User: The target is a DUF3010 family protein from Flavobacteriales.

Target sequence: MKVLGIEIKGREVRIVALEKKDDKIIDYTGNYKPIELLDDEISDNVILFKNTLFATFDNLSPDEIIVKYRNPKGKGLQAPSPISFKIEGIIQIYNDCKISIISPNTIAAFYKKNNLELKPNYGYNLEALKFAFHHIKTN

Starting minibinder: MSPASDEEREALARMAEEEMRAMEAEAASLPDRSERARLLRQLAQIHQLIAGDLRSGKFEKLKPLVEENIPPDSTVGQKILAFLARQ

Predicted complex (target, then binder):
Amino acid sequence: MKVLGIEIKGREVRIVALEKKDDKIIDYTGNYKPIELLDDEISDNVILFKNTLFATFDNLSPDEIIVKYRNPKGKGLQAPSPISFKIEGIIQIYNDCKISIISPNTIAAFYKKNNLELKPNYGYNLEALKFAFHHIKTN
Amino acid sequence: MSPASDEEREALARMAEEEMRAMEAEAASLPDRSERARLLRQLAQIHQLIAGDLRSGKFEKLKPLVEENIPPDSTVGQKILAFLARQ
């Protein structure tokens, strides 16, 4: 089983790739860096972003991609930016594997009872790793 | 796939990675948040992905990835398209 965890942070997509094989969990993300949506008023930038993102998904060849639900009506300093929902929409049209949007409450409940058993290669990948690890442990 | 074809694939993957590194180096010489530096880093990611497709033999989407994102006068782009035409 190969799973991508995705964190959408502002205009960035952060990806962690985990494979479960023979009861072992392997981080196979490699050196893929966060993918940025540039000025989204320029159509070619949106196309370049989509092409980069889909090629990354194709190269990692996951069985499922996990994105955490974010409330589009969220308020306050931690509210997701509007551009991040453009990114979510682009992810959702990827059609070569299952895309799952998972409840924050489900993730939080899992980590109240379980420890993250892996360390991310980079600090900015911690949330994406948590989403992938939760999915691999519960499926 | 023959051993000579495997060697050509790997040579092309290394050429794509050389372009990636050249773009990353140019981006590092610019202001970090400049539009050109951010674009160069994204184009470098495209070349990384091309190298991955060449090494893994995932050719189904490689041709459009090159044609849509790599300049037509790119030496590595032209060589990849010629290689794919022979497959």

Model: All structures and shifts in binding discussed here are computed, not measured.

User: Is the binder change Gln48Phe predicted to improve on the starting design, our reference?

Model: No, they are roughly equal. On binder helix 2, Gln48 hydrogen-bonds to target Asn31 and rests against Tyr32. Phenylalanine lies against both without that bond, and binder Gln45 loses its bond to the target's Lys33 backbone. The added packing may offset these losses.

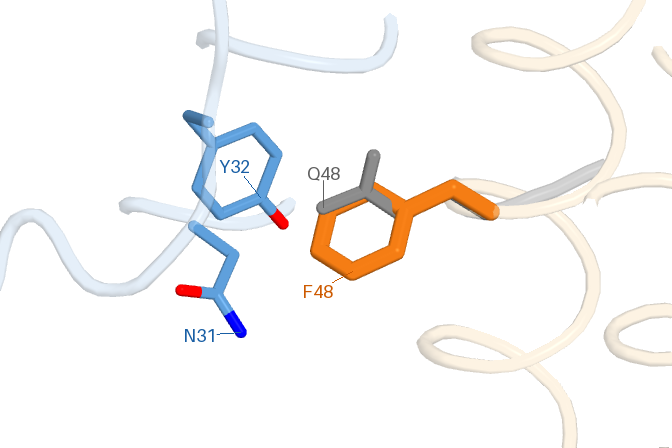
Gln48Phe beside target Asn31 and Tyr32, with the old side chain gray, the new one orange and target residues blue. Dashes in these pictures mark polar contacts in a single prediction; the text follows the consensus of the predictions, so the two can differ.

User: Does predicted binding go down after Arg38Gln?

Model: Yes, it goes down. Arg38, on helix 2, forms a salt bridge with target Glu36 and touches Leu38. With neutral glutamine, the binder has no reliable placement, so the bridge probably outweighs any repulsion from nearby target Arg11.

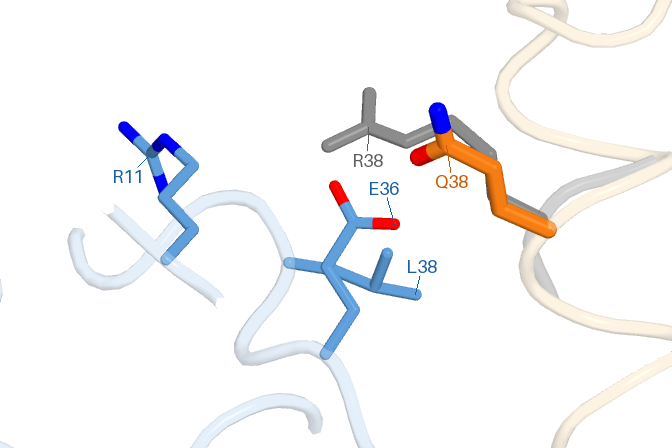
Arg38Gln with target Arg11, Glu36 and Leu38.

User: Is Lys61Glu a gain or a loss?

Model: A predicted loss. From helix 3, Lys61 pairs with target Asp58 and Asp96. Glutamate would bring negative charge to this acidic patch, which may be why the binding arrangement becomes uncertain.

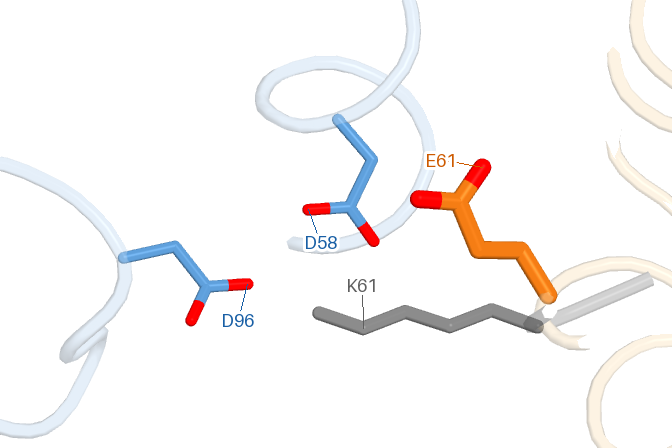
Lys61Glu with target Asp58 and Asp96.

User: How does Arg33Tyr fare against the reference?

Model: About equally, by prediction. Neither side chain at this loop position keeps a lasting contact with the target.

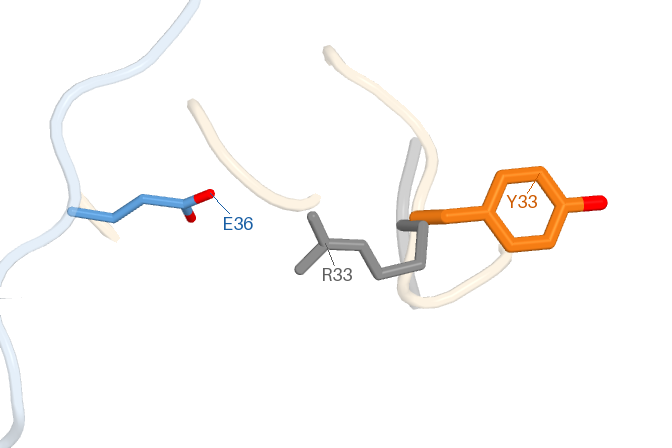
Arg33Tyr with target Glu36.

User: Is Leu49Thr expected to be an improvement?

Model: No, a large step backward. Leu49, on helix 2, nestles among target Tyr32, Thr52, Ala55 and Thr56, while its backbone bonds to Asn59. Threonine yields no dependable model of the complex. Shorter and branched next to the backbone, it may fit poorly and weaken the helix.

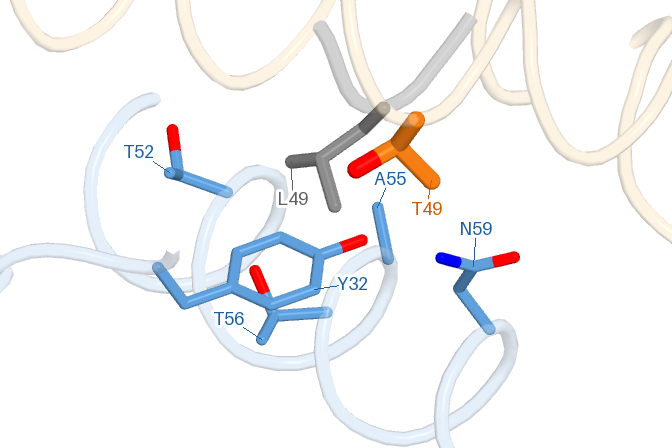
Leu49Thr with target Tyr32, Thr52, Ala55, Thr56 and Asn59.

User: Does binding drop with Gln48Glu?

Model: No, it stays level in the prediction. Glutamate gives up the contacts with target Asn31 and Tyr32, while binder Leu65 picks up target Asn51. Position 48 seems to contribute little.

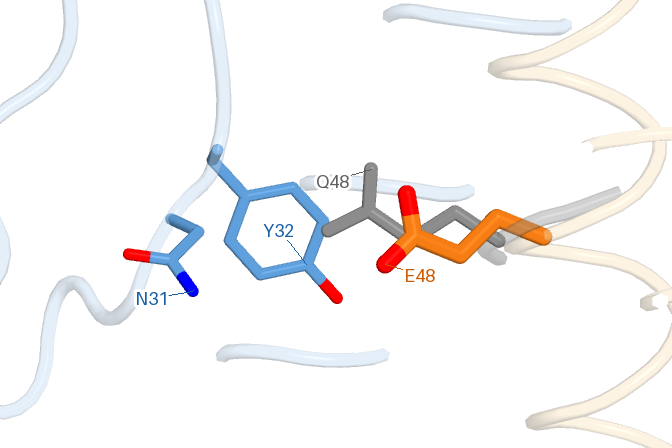
Gln48Glu with target Asn31 and Tyr32.

User: Is Gln42Met a gain or a loss?

Model: Neither, as modelled. Gln42, on helix 2, touches target Leu48 and hydrogen-bonds to Thr52. Methionine packs against both and Ile35, apparently trading the bond for nonpolar contact of similar value.

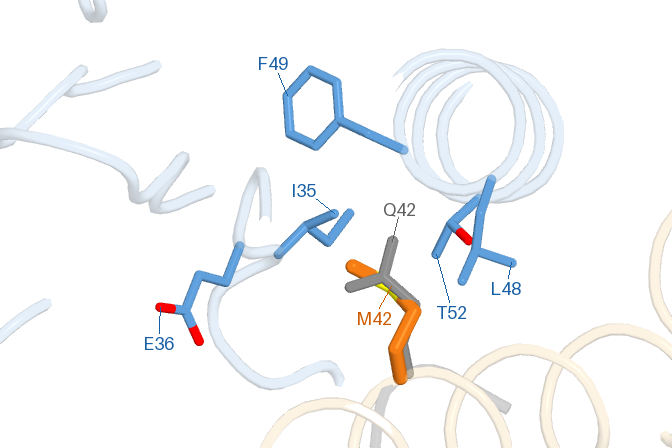
Gln42Met with target Ile35, Glu36, Leu48, Phe49 and Thr52.

User: How does Lys58Tyr compare?

Model: It is predicted to fare worse. From a binder loop, Lys58 hydrogen-bonds to target Ser61 and the backbone of Asp58 and Asn59. Tyrosine leaves the placement in doubt, perhaps because its rigid ring cannot fit where a slender chain does.

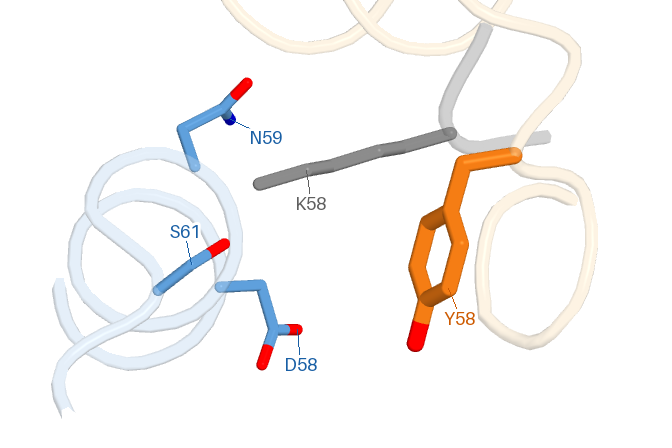
Lys58Tyr with target Asp58, Asn59 and Ser61.

User: Is Leu49Asn predicted to beat the reference?

Model: Yes, an improvement, and it becomes the reference. Asparagine keeps leucine's contact with target Ala55 and Thr56 and adds hydrogen bonds to Tyr32, Thr56, Asn59 and the Thr52 backbone. Binder Gln42 also gains a bond to the target's Leu48 backbone. Asparagine resembles leucine in shape, so it probably fills the same space while satisfying the polar groups around it.

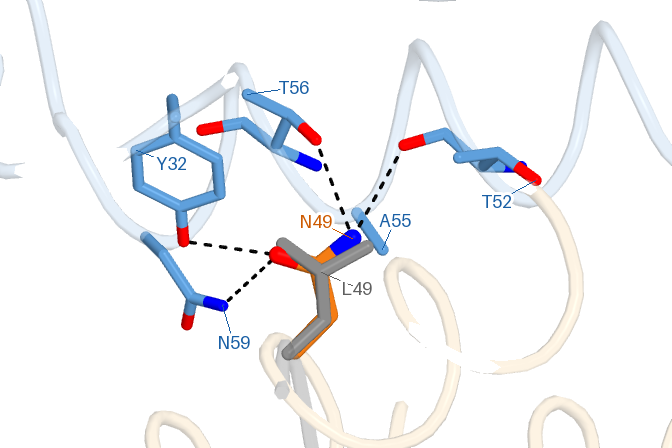
Leu49Asn with target Tyr32, Thr52, Ala55, Thr56 and Asn59.

User: Does predicted binding fall with Ile46Phe?

Model: Yes, sharply. Ile46, on helix 2, sits against target Leu48, Asn51 and Thr52. No convincing complex emerges with phenylalanine, whose ring is probably too big for the space.

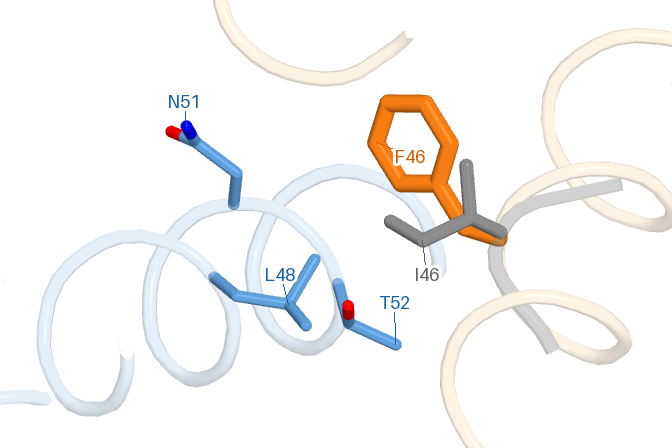
Ile46Phe with target Leu48, Asn51 and Thr52.

User: Is Asn49Met a gain or a loss?

Model: A large predicted loss, with no settled placement. Methionine cannot reproduce asparagine's bonds to target Tyr32, Thr56 and Asn59. But leucine lacked them too and was tolerated, so the longer, unbranched shape is probably also at fault.

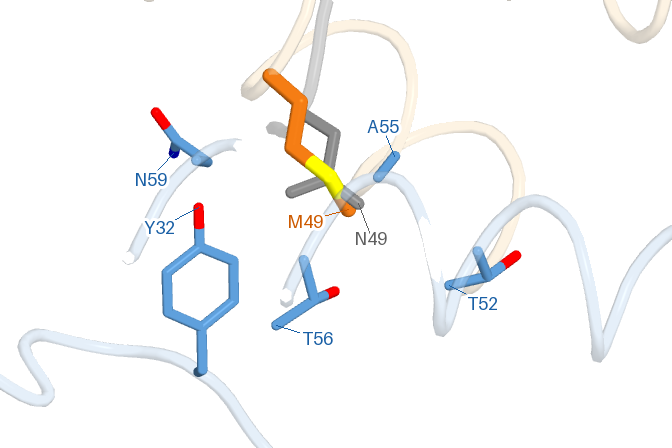
Asn49Met with target Tyr32, Thr52, Ala55, Thr56 and Asn59.

User: How does Gly52Ala/Gly77Arg fare?

Model: Better, by prediction, and both changes enter the reference. On helix 2, Gly52 only grazes target Asn59, whereas alanine rests against it and may also steady the helix. Position 77, on helix 4, stays clear of the target before and after, and binder Asn49 loses its bond to the target's Thr52 backbone. Neither change appears alone, so the credit cannot be assigned.

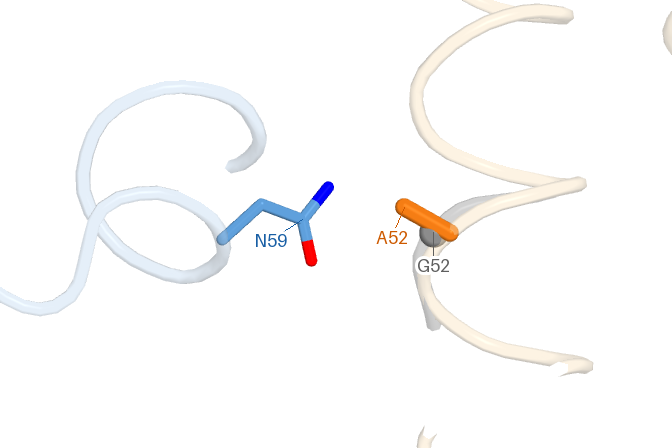
Gly52Ala with target Asn59.

User: Is Lys58Gln expected to be an improvement?

Model: No, roughly equal. Lysine's bonds to target Ser61 and the Asp58 backbone give way to faint contact. Those bonds thus seem dispensable, suggesting that tyrosine's trouble here was bulk.

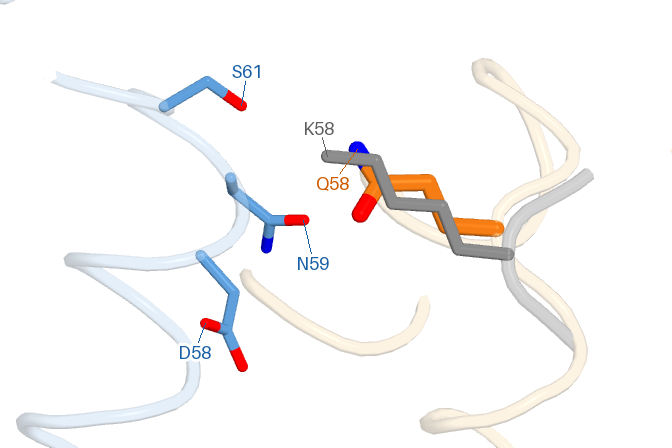
Lys58Gln with target Asp58, Asn59 and Ser61.

User: Does binding go down after Asp53Phe?

Model: No, predicted binding rises greatly, making this the reference. Asp53, on helix 2, hardly reaches target Asn59. Phenylalanine spreads over Ala55, Asp58 and Asn59, and binder Leu65 gains contact with target Asn51. The ring probably covers unused surface, and removing a negative charge near target Asp58 may help.

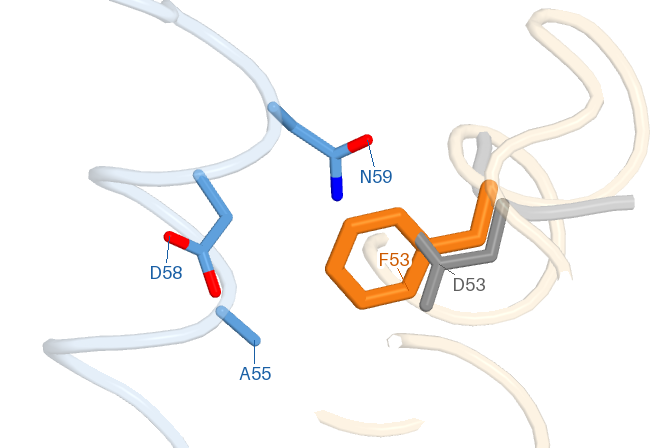
Asp53Phe with target Ala55, Asp58 and Asn59.

User: Is Gln42Met/Phe53Ala a gain or a loss?

Model: A large loss, as computed. Met42 swaps glutamine's hydrogen bonds for broader packing on target Ile35, Leu38, Leu48, Phe49 and Thr52, while Ala53 only brushes Asn59. New contacts elsewhere, including a salt bridge from binder Arg33 to target Glu36, do not compensate. Gln42Met alone was neutral on an earlier reference, so losing the ring is the likelier cause.

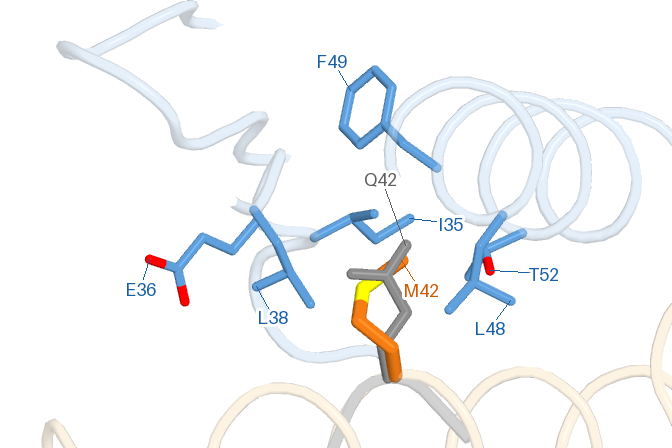
Gln42Met with target Ile35, Glu36, Leu38, Leu48, Phe49 and Thr52.

User: How does Leu39Met compare with the reference?

Model: The prediction is about equal. On helix 2, methionine keeps leucine's contact with target Leu38 and also reaches Leu48, without evident benefit.

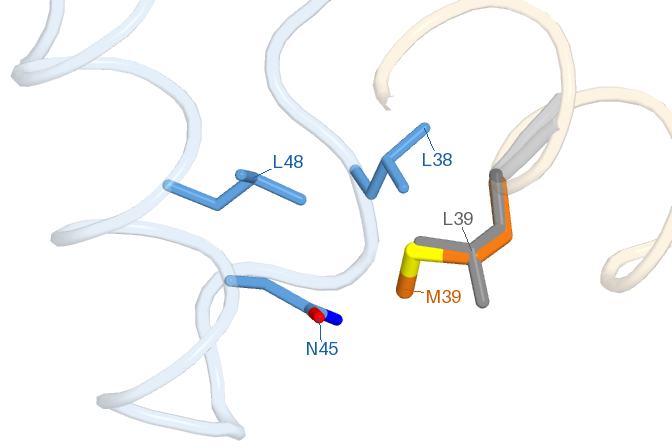
Leu39Met with target Leu38, Asn45 and Leu48.

User: Is Gln45Ile predicted to be an improvement?

Model: No, roughly level. Gln45, on helix 2, bonds to the backbone of target Lys33 and Pro34 and touches Ile35 and Thr52. Isoleucine loses the bonds but adds contact with Tyr32, while binder Gln42 shifts toward target Ile35 and Glu36. The exchanges seem to cancel.

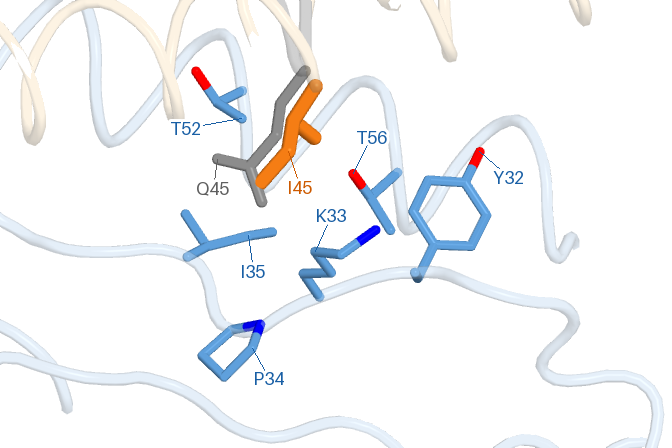
Gln45Ile with target Tyr32, Lys33, Pro34, Ile35, Thr52 and Thr56.

User: Which design comes out best across these rounds?

Model: The one carrying Leu49Asn/Gly52Ala/Asp53Phe/Gly77Arg. It is predicted to bind far better than the start, with a confidently modelled interface.

Final sequence: MSPASDEEREALARMAEEEMRAMEAEAASLPDRSERARLLRQLAQIHQNIAAFLRSGKFEKLKPLVEENIPPDSTVRQKILAFLARQ

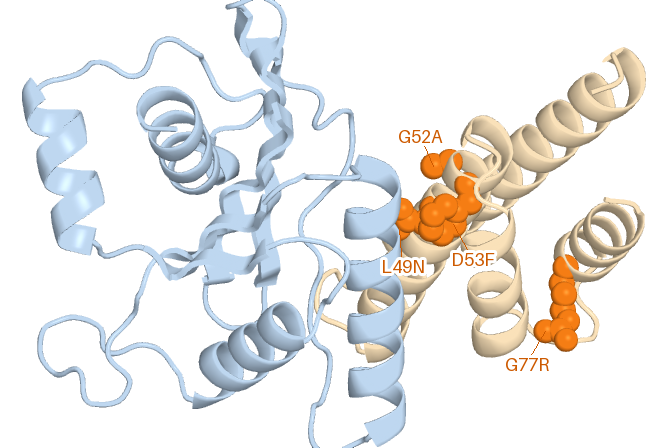
The final complex, with the target pale blue, the binder pale orange and side chains that differ from the start as orange spheres.

User: What does this target want from a binder?

Model: The predictions favor a binder helix fitted closely along the target's helical stretch from Leu48 to Asn59. Binder positions 46, 49 and 53 appear to carry the interface: a compact hydrophobic residue such as isoleucine at 46, asparagine at 49 to bond with target Tyr32, Thr56 and Asn59, and an aromatic ring at 53 over target Ala55, Asp58 and Asn59. They also favor positive charges on either side, with binder Arg38 facing target Glu36 and binder Lys61 facing target Asp58 and Asp96. Binder Ala52 and Arg77 are supported only as a pair.

Binder positions 33, 39, 42, 45 and 48 tolerate the alternatives tried, and extra nonpolar contact there brings no predicted gain. The predictions argue against bulky rings at 46 or 58, threonine or methionine at 49, neutralizing 38, reversing the charge at 61 and, probably, shrinking the side chain at 53.